# Side-chain choices in a minibinder for limonene-1,2-epoxide hydrolase

Our target is limonene-1,2-epoxide hydrolase from Mycobacteriales: MGDSENERIVAEFLTALREKDFATAGKLLDDDLVYENVGFPTVRGGRRTIKLFEALTRMGFDVAVHRTATDGDTVLNERTDVLSFGPVRVQFWVCGTFELHDGRITLWRDHFDVFDLTKAIGRGLAGAVVPALRPSFSDAAR

We start from this 63-residue minibinder: SIEFLEEFVEELIVIFEDWIELFEDNPSDDESRKFIRLLKEIREFLKEVLRALREFRRIIERE

Here is the predicted structure of the unmutated complex.
Amino acid sequence: MGDSENERIVAEFLTALREKDFATAGKLLDDDLVYENVGFPTVRGGRRTIKLFEALTRMGFDVAVHRTATDGDTVLNERTDVLSFGPVRVQFWVCGTFELHDGRITLWRDHFDVFDLTKAIGRGLAGAVVPALRPSFSDAAR
Amino acid sequence: SIEFLEEFVEELIVIFEDWIELFEDNPSDDESRKFIRLLKEIREFLKEVLRALREFRRIIERE
């Protein structure tokens, strides 16, 4: 049976990152985590991955999960992610794959379109100067 | 106006410098070396963007 506990763990992990609760986020990652952003080099290690996010402490991170599906030890989600710095808001669509073992995430693979991200960066910068252009979650697919 | 864009780019440069340092402490495999190289390339690009933003601000403030 697809495990609702696995789905809960992924949701808890993303919430912890949003809230900058890196102690909780780190406990949910396997020591040998494989962290992938498709098209970019792989990052290995749960602790190392948390350190990447710790460096972003002065930036805001937010997430809206639109859909989740679970297949055994795999959780898939569709979400809108936001990176922010003051008036700059970079908002883009992401699909994530999570594999879990013994209550810990062992794979986190994000798939997003690089051209879409490029446009999101452009809009985030423009919205910092022209407030009417600033993206919001109401712009995102529900 | 343009000043927070400069601050944003400056912050990104700091983040990338921190990331480069994190991975250089233990660059044990090919993926790590590729990642460090990518981070360094992006950092240099961001420095050029910052230089351009500062020059553009000087031009605007002359008006």
């Amino acid at each position: 049976m697809g495990d609702s506990e696995n789905e809960r763990i992924v949701a808890e992990f993303l919430t912890a990152l949003r809230e900058k609760d890196f102690a909780t986020a780190g406990k949910l990652l396997d020591d040998d985590l494989v962290y992938e952003n498709v098209g970019f080099p792989t990052v290995r290690g749960g602790r190392r991955t948390i350190k990447l996010f710790e460096a972003l402490t002065r930036m805001g991170f937010d997430v809206a999960v639109h859909r989740t599906a679970t297949d055994g030890d795999t959780v898939l989600n569709e979400r809108t992610d936001v990176l922010s710095f003051g008036p700059v808001r970079v908002q883009f669509w992401v699909c994530g794959t999570f594999e879990l073992h013994d209550g810990r995430i062992t794979l986190w693979r994000d798939h997003f379109d690089v051209f879409d991200l490029t446009k999101a960066i452009g809009r985030g910068l423009a919205g910092a100067v022209v407030p009417a252009l600033r993206p919001s979650f109401s712009d995102a697919a529900r | 106006s343009i000043e927070f864009l400069e601050e944003f780019v400056e912050e990104l440069i700091v983040i990338f410098e921190d990331w480069i340092e994190l991975f250089e402490d233990n660059p044990s495999d090919d993926e790590s070396r590729k990642f460090i190289r990518l981070l360094k390339e992006i950092r240099e690009f961001l420095k050029e963007v910052l230089r351009a933003l500062r020059e553009f601000r000087r031009i605007i403030e002359r008006e």

Every structure and every effect on binding here is computed rather than measured, based on a prediction model's assessment of the interface.

## Around the target's Pro41, Arg48 and Leu52

Our first trial changes the binder's leucine 22 to isoleucine and asparagine 26 to glutamine. Leu22, in the first helix, rests against the target's Arg48 and Lys51, while Asn26, in the following loop, only grazes Arg48. The pair comes out far ahead in the prediction and becomes the baseline. Ile22 adds the target's Leu52 to its contacts, and Gln26 hydrogen-bonds to the target backbone at Thr42 and Arg44. The binder's Asp25 also gains a salt bridge to Arg48. Glutamine's extra reach may matter, but we cannot divide the credit.

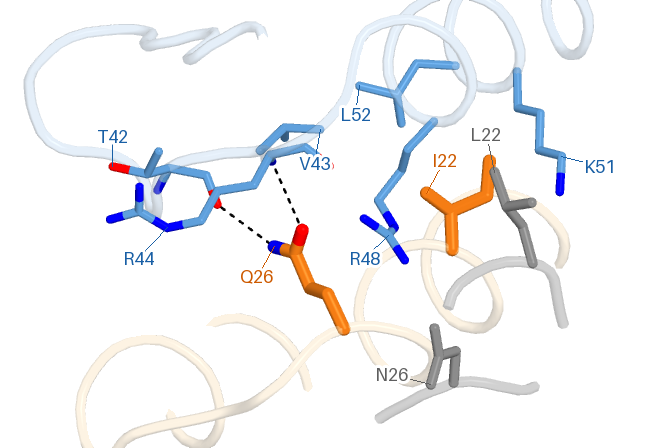
Leucine 22 to isoleucine and asparagine 26 to glutamine, with old side chains gray, new ones orange, and target residues including Thr42, Arg44, Arg48 and Leu52 blue. The close-ups each come from a single predicted structure, whose polar contacts are dashed; only those that persist from model to model count as bonds in the text.

In the second helix, we take glutamate 31 to lysine. The glutamate just brushes the target's Pro41. Predicted affinity is higher, so the lysine stays. It lies against the target's Phe40 and Pro41 and hydrogen-bonds to the Phe40 backbone, suggesting that a long side chain tipped with a donor suits this loop.

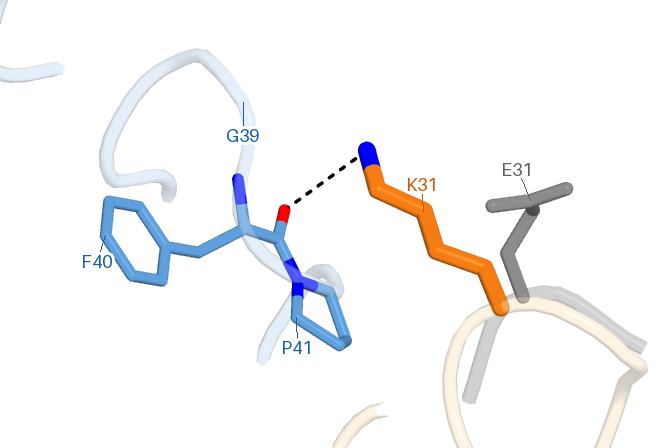
Glutamate 31 to lysine, beside the target's Gly39, Phe40 and Pro41.

Now consider tryptophan 19 to isoleucine, in the first helix. The tryptophan touches the target's Leu52 and Leu56 and donates a hydrogen bond to the Leu52 backbone. The mutation is predicted to be harmless, with no gain, and the baseline stands. Isoleucine gives up the bond but still meets both leucines, so nonpolar contact may be what counts here.

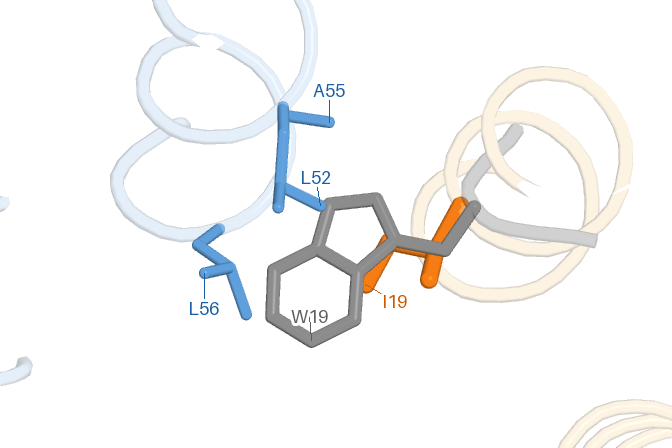
Tryptophan 19 to isoleucine, facing the target's Leu52, Ala55 and Leu56.

Back in the binder's loop comes glutamine 26 to tryptophan. Gln26 bonds to the target backbone at Thr42 and Arg44 and leans on Arg48. This variant scores far below the baseline, and the model cannot place it reliably. A bulky, rigid ring probably cannot reproduce the hydrogen bonds of a flexible amide.

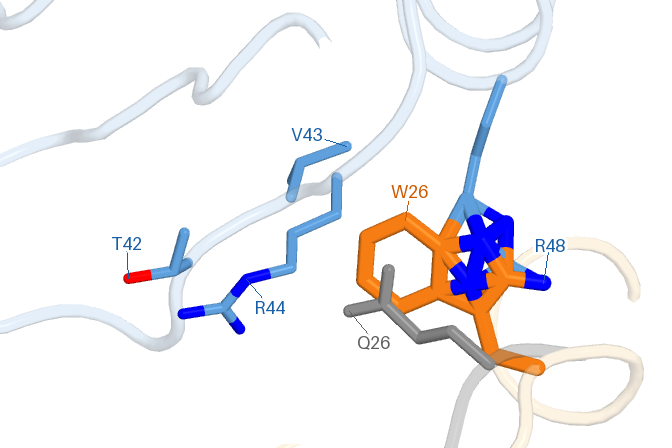
Glutamine 26 to tryptophan, near the target's Thr42, Arg44 and Arg48.

The next trial pairs isoleucine 22 to serine with phenylalanine 35 to methionine. Ile22 sits against the target's Arg48, Lys51 and Leu52, and Phe35, in the second helix, covers its Phe40 and Pro41. Predicted affinity is much lower, with no dependable bound structure. Serine removes nonpolar bulk and methionine removes a flat ring, and either loss could be responsible.

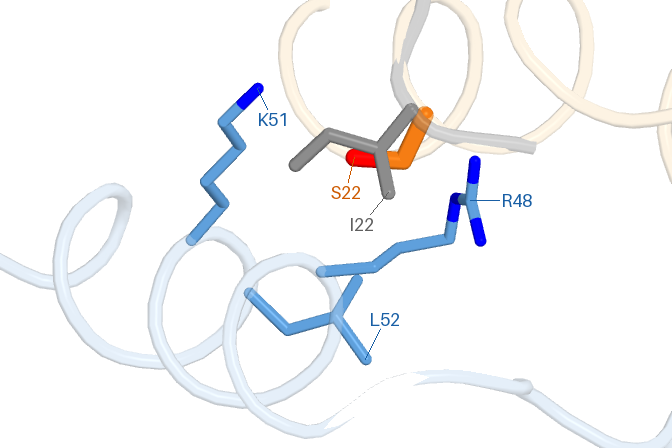
Isoleucine 22 to serine, overlaid on the earlier design's pose, with the target's Arg48, Lys51 and Leu52.

## Along the binder's first helix and across to the second

Here we combine glutamate 7 to glutamine with aspartate 25 to tyrosine. These acids lie toward opposite ends of the first helix. Glu7 forms a salt bridge with the target's Arg58 and touches its Phe85, while Asp25 pairs with its Arg48. The combination is computed to be strongly unfavorable, and the binder's placement becomes uncertain. Removing the charge partners of both arginines is a plausible cause, though tyrosine's bulk could contribute.

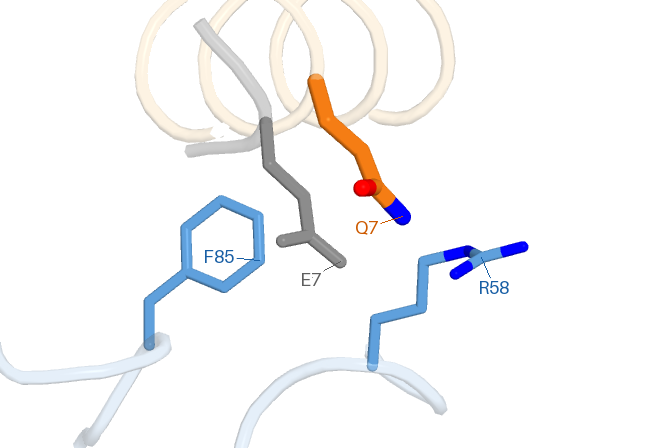
Glutamate 7 to glutamine, with the target's Arg58 and Phe85.

What about isoleucine 15 to tyrosine together with phenylalanine 23 to methionine? Ile15 contacts the target's Leu56 and Met59, and Phe23 its Val43. The variant comes out behind in the prediction. Tyr15 trades Met59 for the target's Phe85, and Met23 touches Pro41 as well as Val43. Farther away, the binder's Glu7 loses its salt bridge and its Phe4 leaves the target's Phe85 and Val88. Perhaps the helix shifts, though we cannot say which mutation would move it.

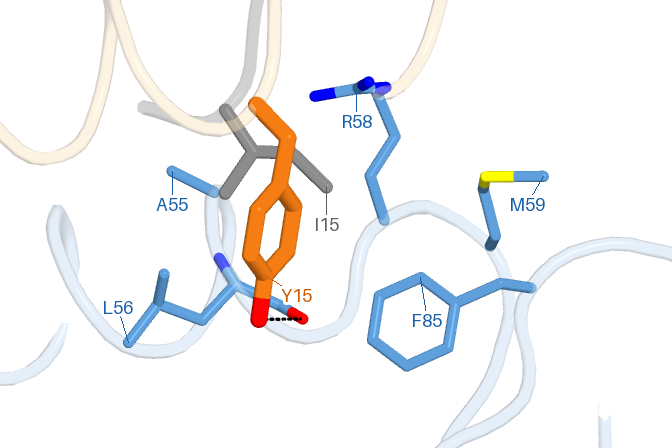
Isoleucine 15 to tyrosine, among the target's Leu56, Met59 and Phe85.

We turn to tryptophan 19 to tyrosine, again replacing the ring that meets the target's Leu52 and Leu56. This is predicted to be harmful. Yet tyrosine keeps those contacts and the backbone hydrogen bond, and adds the target's Ala55, so the local contacts don't explain the result. The cost may lie elsewhere, as the binder's Glu7 and Phe4 lose their respective links to Arg58 and Val88.

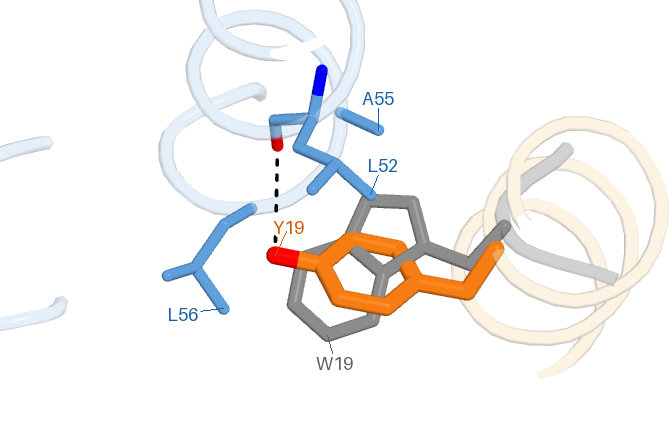
Tryptophan 19 to tyrosine, alongside the target's Leu52, Ala55 and Leu56.

Now we see glutamate 7 to glutamine on its own, replacing the acid that pairs with the target's Arg58 and touches its Phe85. It scores below the baseline. The neutral amide makes no salt bridge and hardly reaches Phe85, and the binder's Phe4 loses contact with Phe85 and Val88. The charge pair seems to help hold this end of the helix down.

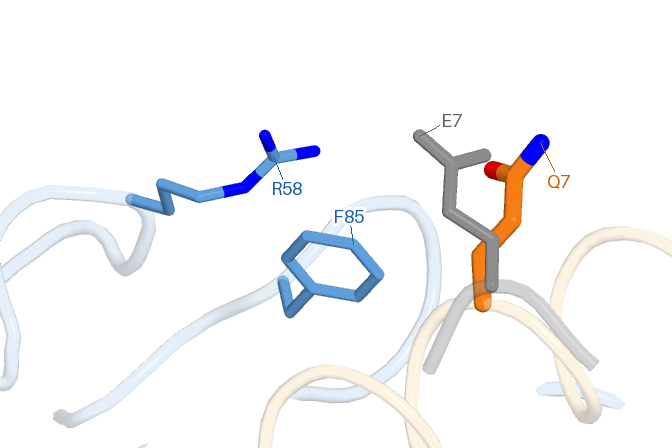
Glutamate 7 to glutamine, next to the target's Arg58 and Phe85.

Across on the second helix, we have serine 32 to threonine. The serine makes only glancing contact with the target's Pro41. Predicted affinity is about the same, and we keep serine. Threonine's contact is just as faint, so its added methyl group apparently finds little to do.

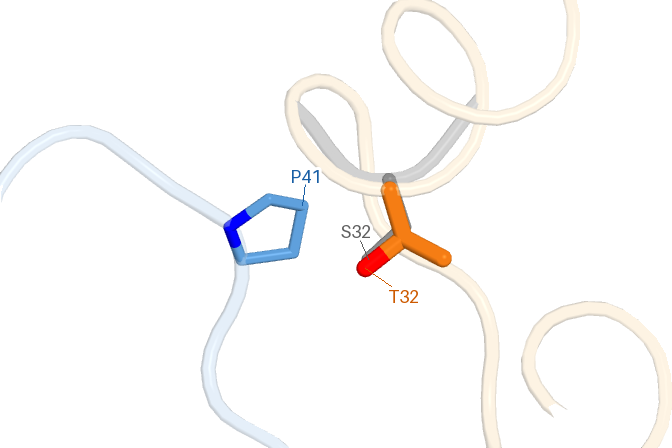
Serine 32 to threonine, by the target's Pro41.

## Facing the target's Arg58 and Phe85

Our next mutation is glutamate 11 to valine, in the first helix. In the baseline, Glu11 lies against the target's Arg58 and Phe85 without forming a salt bridge. The change is computed to be favorable, and we carry it forward. Valine keeps both neighbors, although the binder's Phe8 loses touch with the target's Leu125. With Glu7 already supplying the charge partner, a compact nonpolar group may fit better against the aromatic ring and the arginine's hydrocarbon stem.

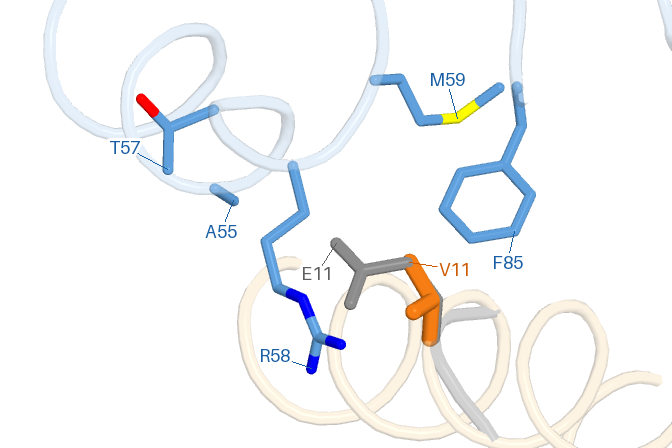
Glutamate 11 to valine, with target residues including Arg58, Met59 and Phe85.

On either side of that valine, we change phenylalanine 8 to asparagine and isoleucine 15 to lysine. Phe8 contacts the target's Phe85 and Val88, and Ile15 its Leu56 and Met59. The pair comes out far behind in the prediction, leaving no trustworthy arrangement to inspect. Both mutations offer polar groups to a greasy surface, where shedding water is probably costly, but their effects aren't separated.

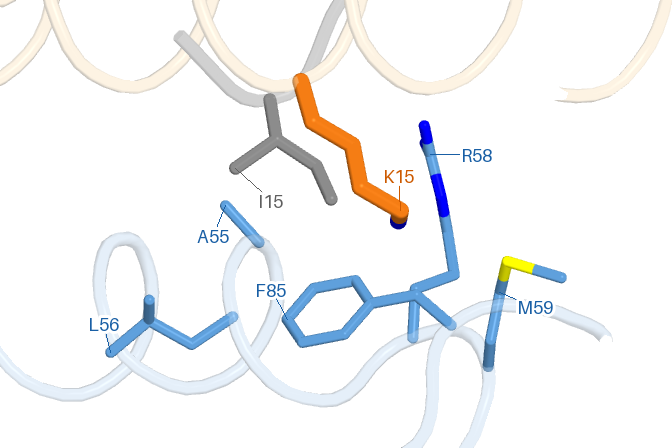
Isoleucine 15 to lysine, near the target's Leu56, Arg58 and Met59.

## Back to the target's Arg48 helix and Pro41 loop

Take aspartate 25 to glutamate. Asp25 holds the target's Arg48 through a salt bridge and a hydrogen bond from its own backbone. The variant scores about level with the baseline, which keeps aspartate. The longer glutamate leaves Arg48 and pairs with the target's Lys51, so one charge partner appears to substitute for another.

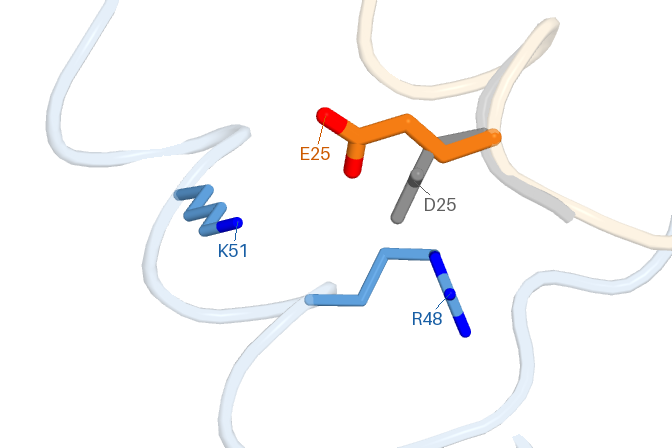
Aspartate 25 to glutamate, with the target's Arg48 and Lys51.

Then comes phenylalanine 8 to valine with glutamine 26 to glutamate. Phe8 rests on the target's Phe85 and Val88, while Gln26 bonds to its backbone at Thr42 and Arg44. Together they are predicted to be very harmful, and the model settles on no reliable complex. Valine may be too short to replace the ring, and glutamate lacks the amide's hydrogen-bond donor. Either could account for the drop.

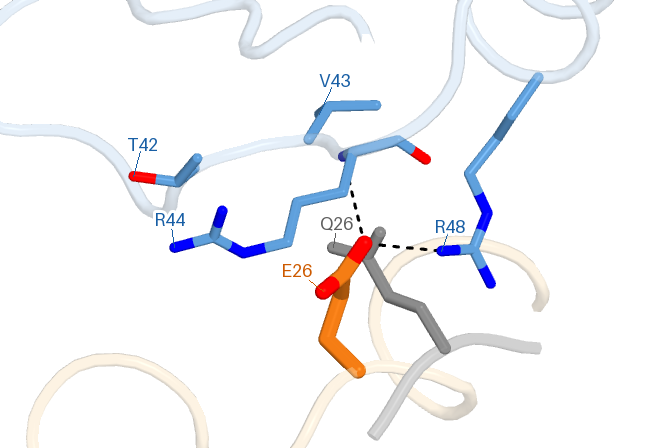
Glutamine 26 to glutamate, beside the target's Thr42, Arg44 and Arg48.

Next is lysine 31 to arginine. In the current baseline, the lysine touches the target's Phe40 and Pro41, though its earlier hydrogen bond is absent. Predicted affinity is essentially unchanged, and lysine remains. Arginine touches only Pro41, which suggests that this position's contact with Phe40 is dispensable.

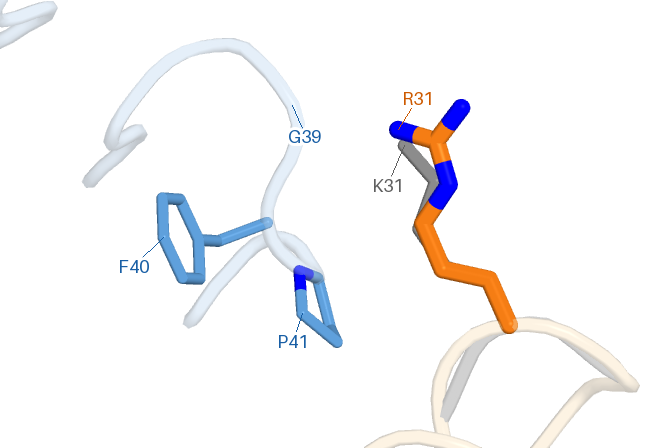
Lysine 31 to arginine, along the target's Gly39, Phe40 and Pro41.

We now pair tryptophan 19 to isoleucine with serine 32 to alanine. Trp19 engages the target's Leu52 and Leu56, and Ser32 skims its Pro41. The variant scores far below the baseline. Ala32 settles against Pro41, but Ile19 keeps only Leu52, and the binder's Ile15 also loses Leu56. Uncovering that leucine may be the cost. Remember that isoleucine was tolerated before Val11 arrived, so the background differs too, and we cannot simply blame alanine.

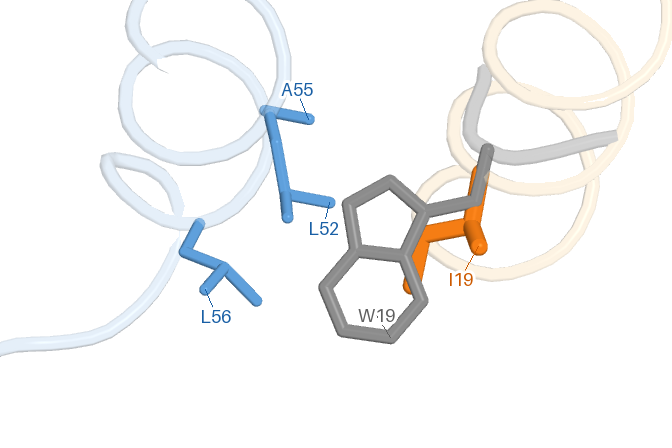
Tryptophan 19 to isoleucine, opposite the target's Leu52, Ala55 and Leu56.

Consider tryptophan 19 to phenylalanine, once more replacing the residue that touches the target's Leu52 and Leu56 and bonds to the Leu52 backbone. The mutation is computed to be neutral, so tryptophan stays. Phenylalanine makes no hydrogen bond but covers both leucines and the target's Ala55. Again, nonpolar coverage seems to matter more than the bond, although tyrosine shows that coverage alone is no guarantee.

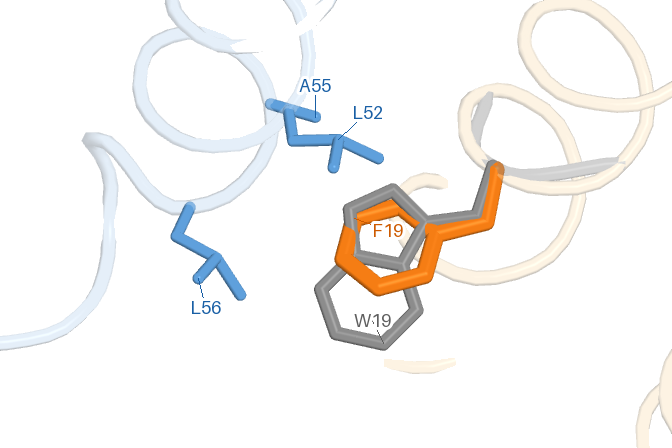
Tryptophan 19 to phenylalanine, with the target's Leu52, Ala55 and Leu56.

In the binder's loop, we change glutamine 26 to arginine. The glutamine bonds to the target backbone at Thr42 and Arg44 and sits beside Arg48. Predicted affinity is lower. Arg26 still touches Arg48, but the backbone bonds are gone, and the binder's Asp25 loses its salt bridge and hydrogen bond to Arg48. Repulsion between the neighboring positive charges probably adds to the disruption.

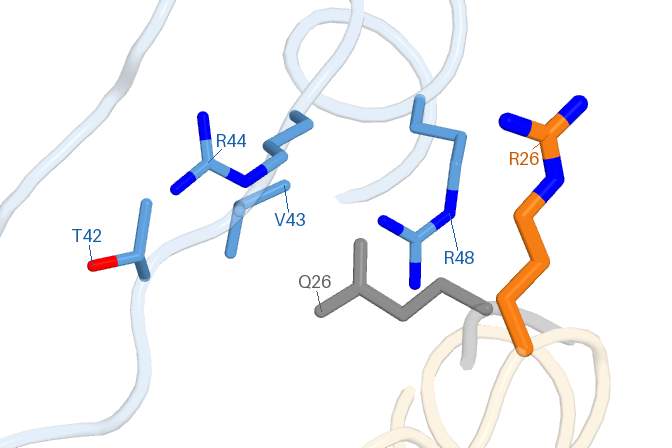
Glutamine 26 to arginine, near the target's Thr42, Arg44 and Arg48.

## The whole interface

The best design in the series carries Val11, Ile22, Gln26 and Lys31. It comes out far ahead of the start in the prediction, with a confidently modelled interface.

Here is its sequence: SIEFLEEFVEVLIVIFEDWIEIFEDQPSDDKSRKFIRLLKEIREFLKEVLRALREFRRIIERE

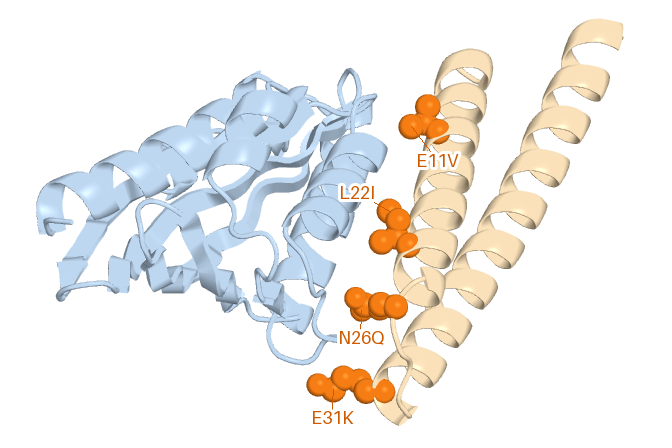
The final complex, with the target pale blue, the binder pale orange, and side chains that differ from the start as orange spheres.

So what does this target want? The predictions favor a nonpolar stripe along the binder's first helix. Phe4, Phe8 and Val11 gather around the target's Phe85, while Ile15, Trp19 and Ile22 cover its Leu52, Leu56 and Met59. Phenylalanine serves as well as tryptophan at position 19, isoleucine depends on context, and tyrosine is disfavored. Around the target's Pro41 sit the binder's Phe23 and Phe35, neither tested alone, and position 31, where lysine or arginine suits.

Flanking that stripe, the predictions favor specific polar partners: glutamate at 7 for the target's Arg58, either acid at 25 for its Arg48 or Lys51, and glutamine at 26 for its backbone at Thr42 and Arg44. They argue against neutralizing position 7 and against tryptophan or arginine at 26. On the less direct evidence of paired mutations, they also argue against shrinking the side chains at 8 and 22, or making those at 8, 15 and 22 polar.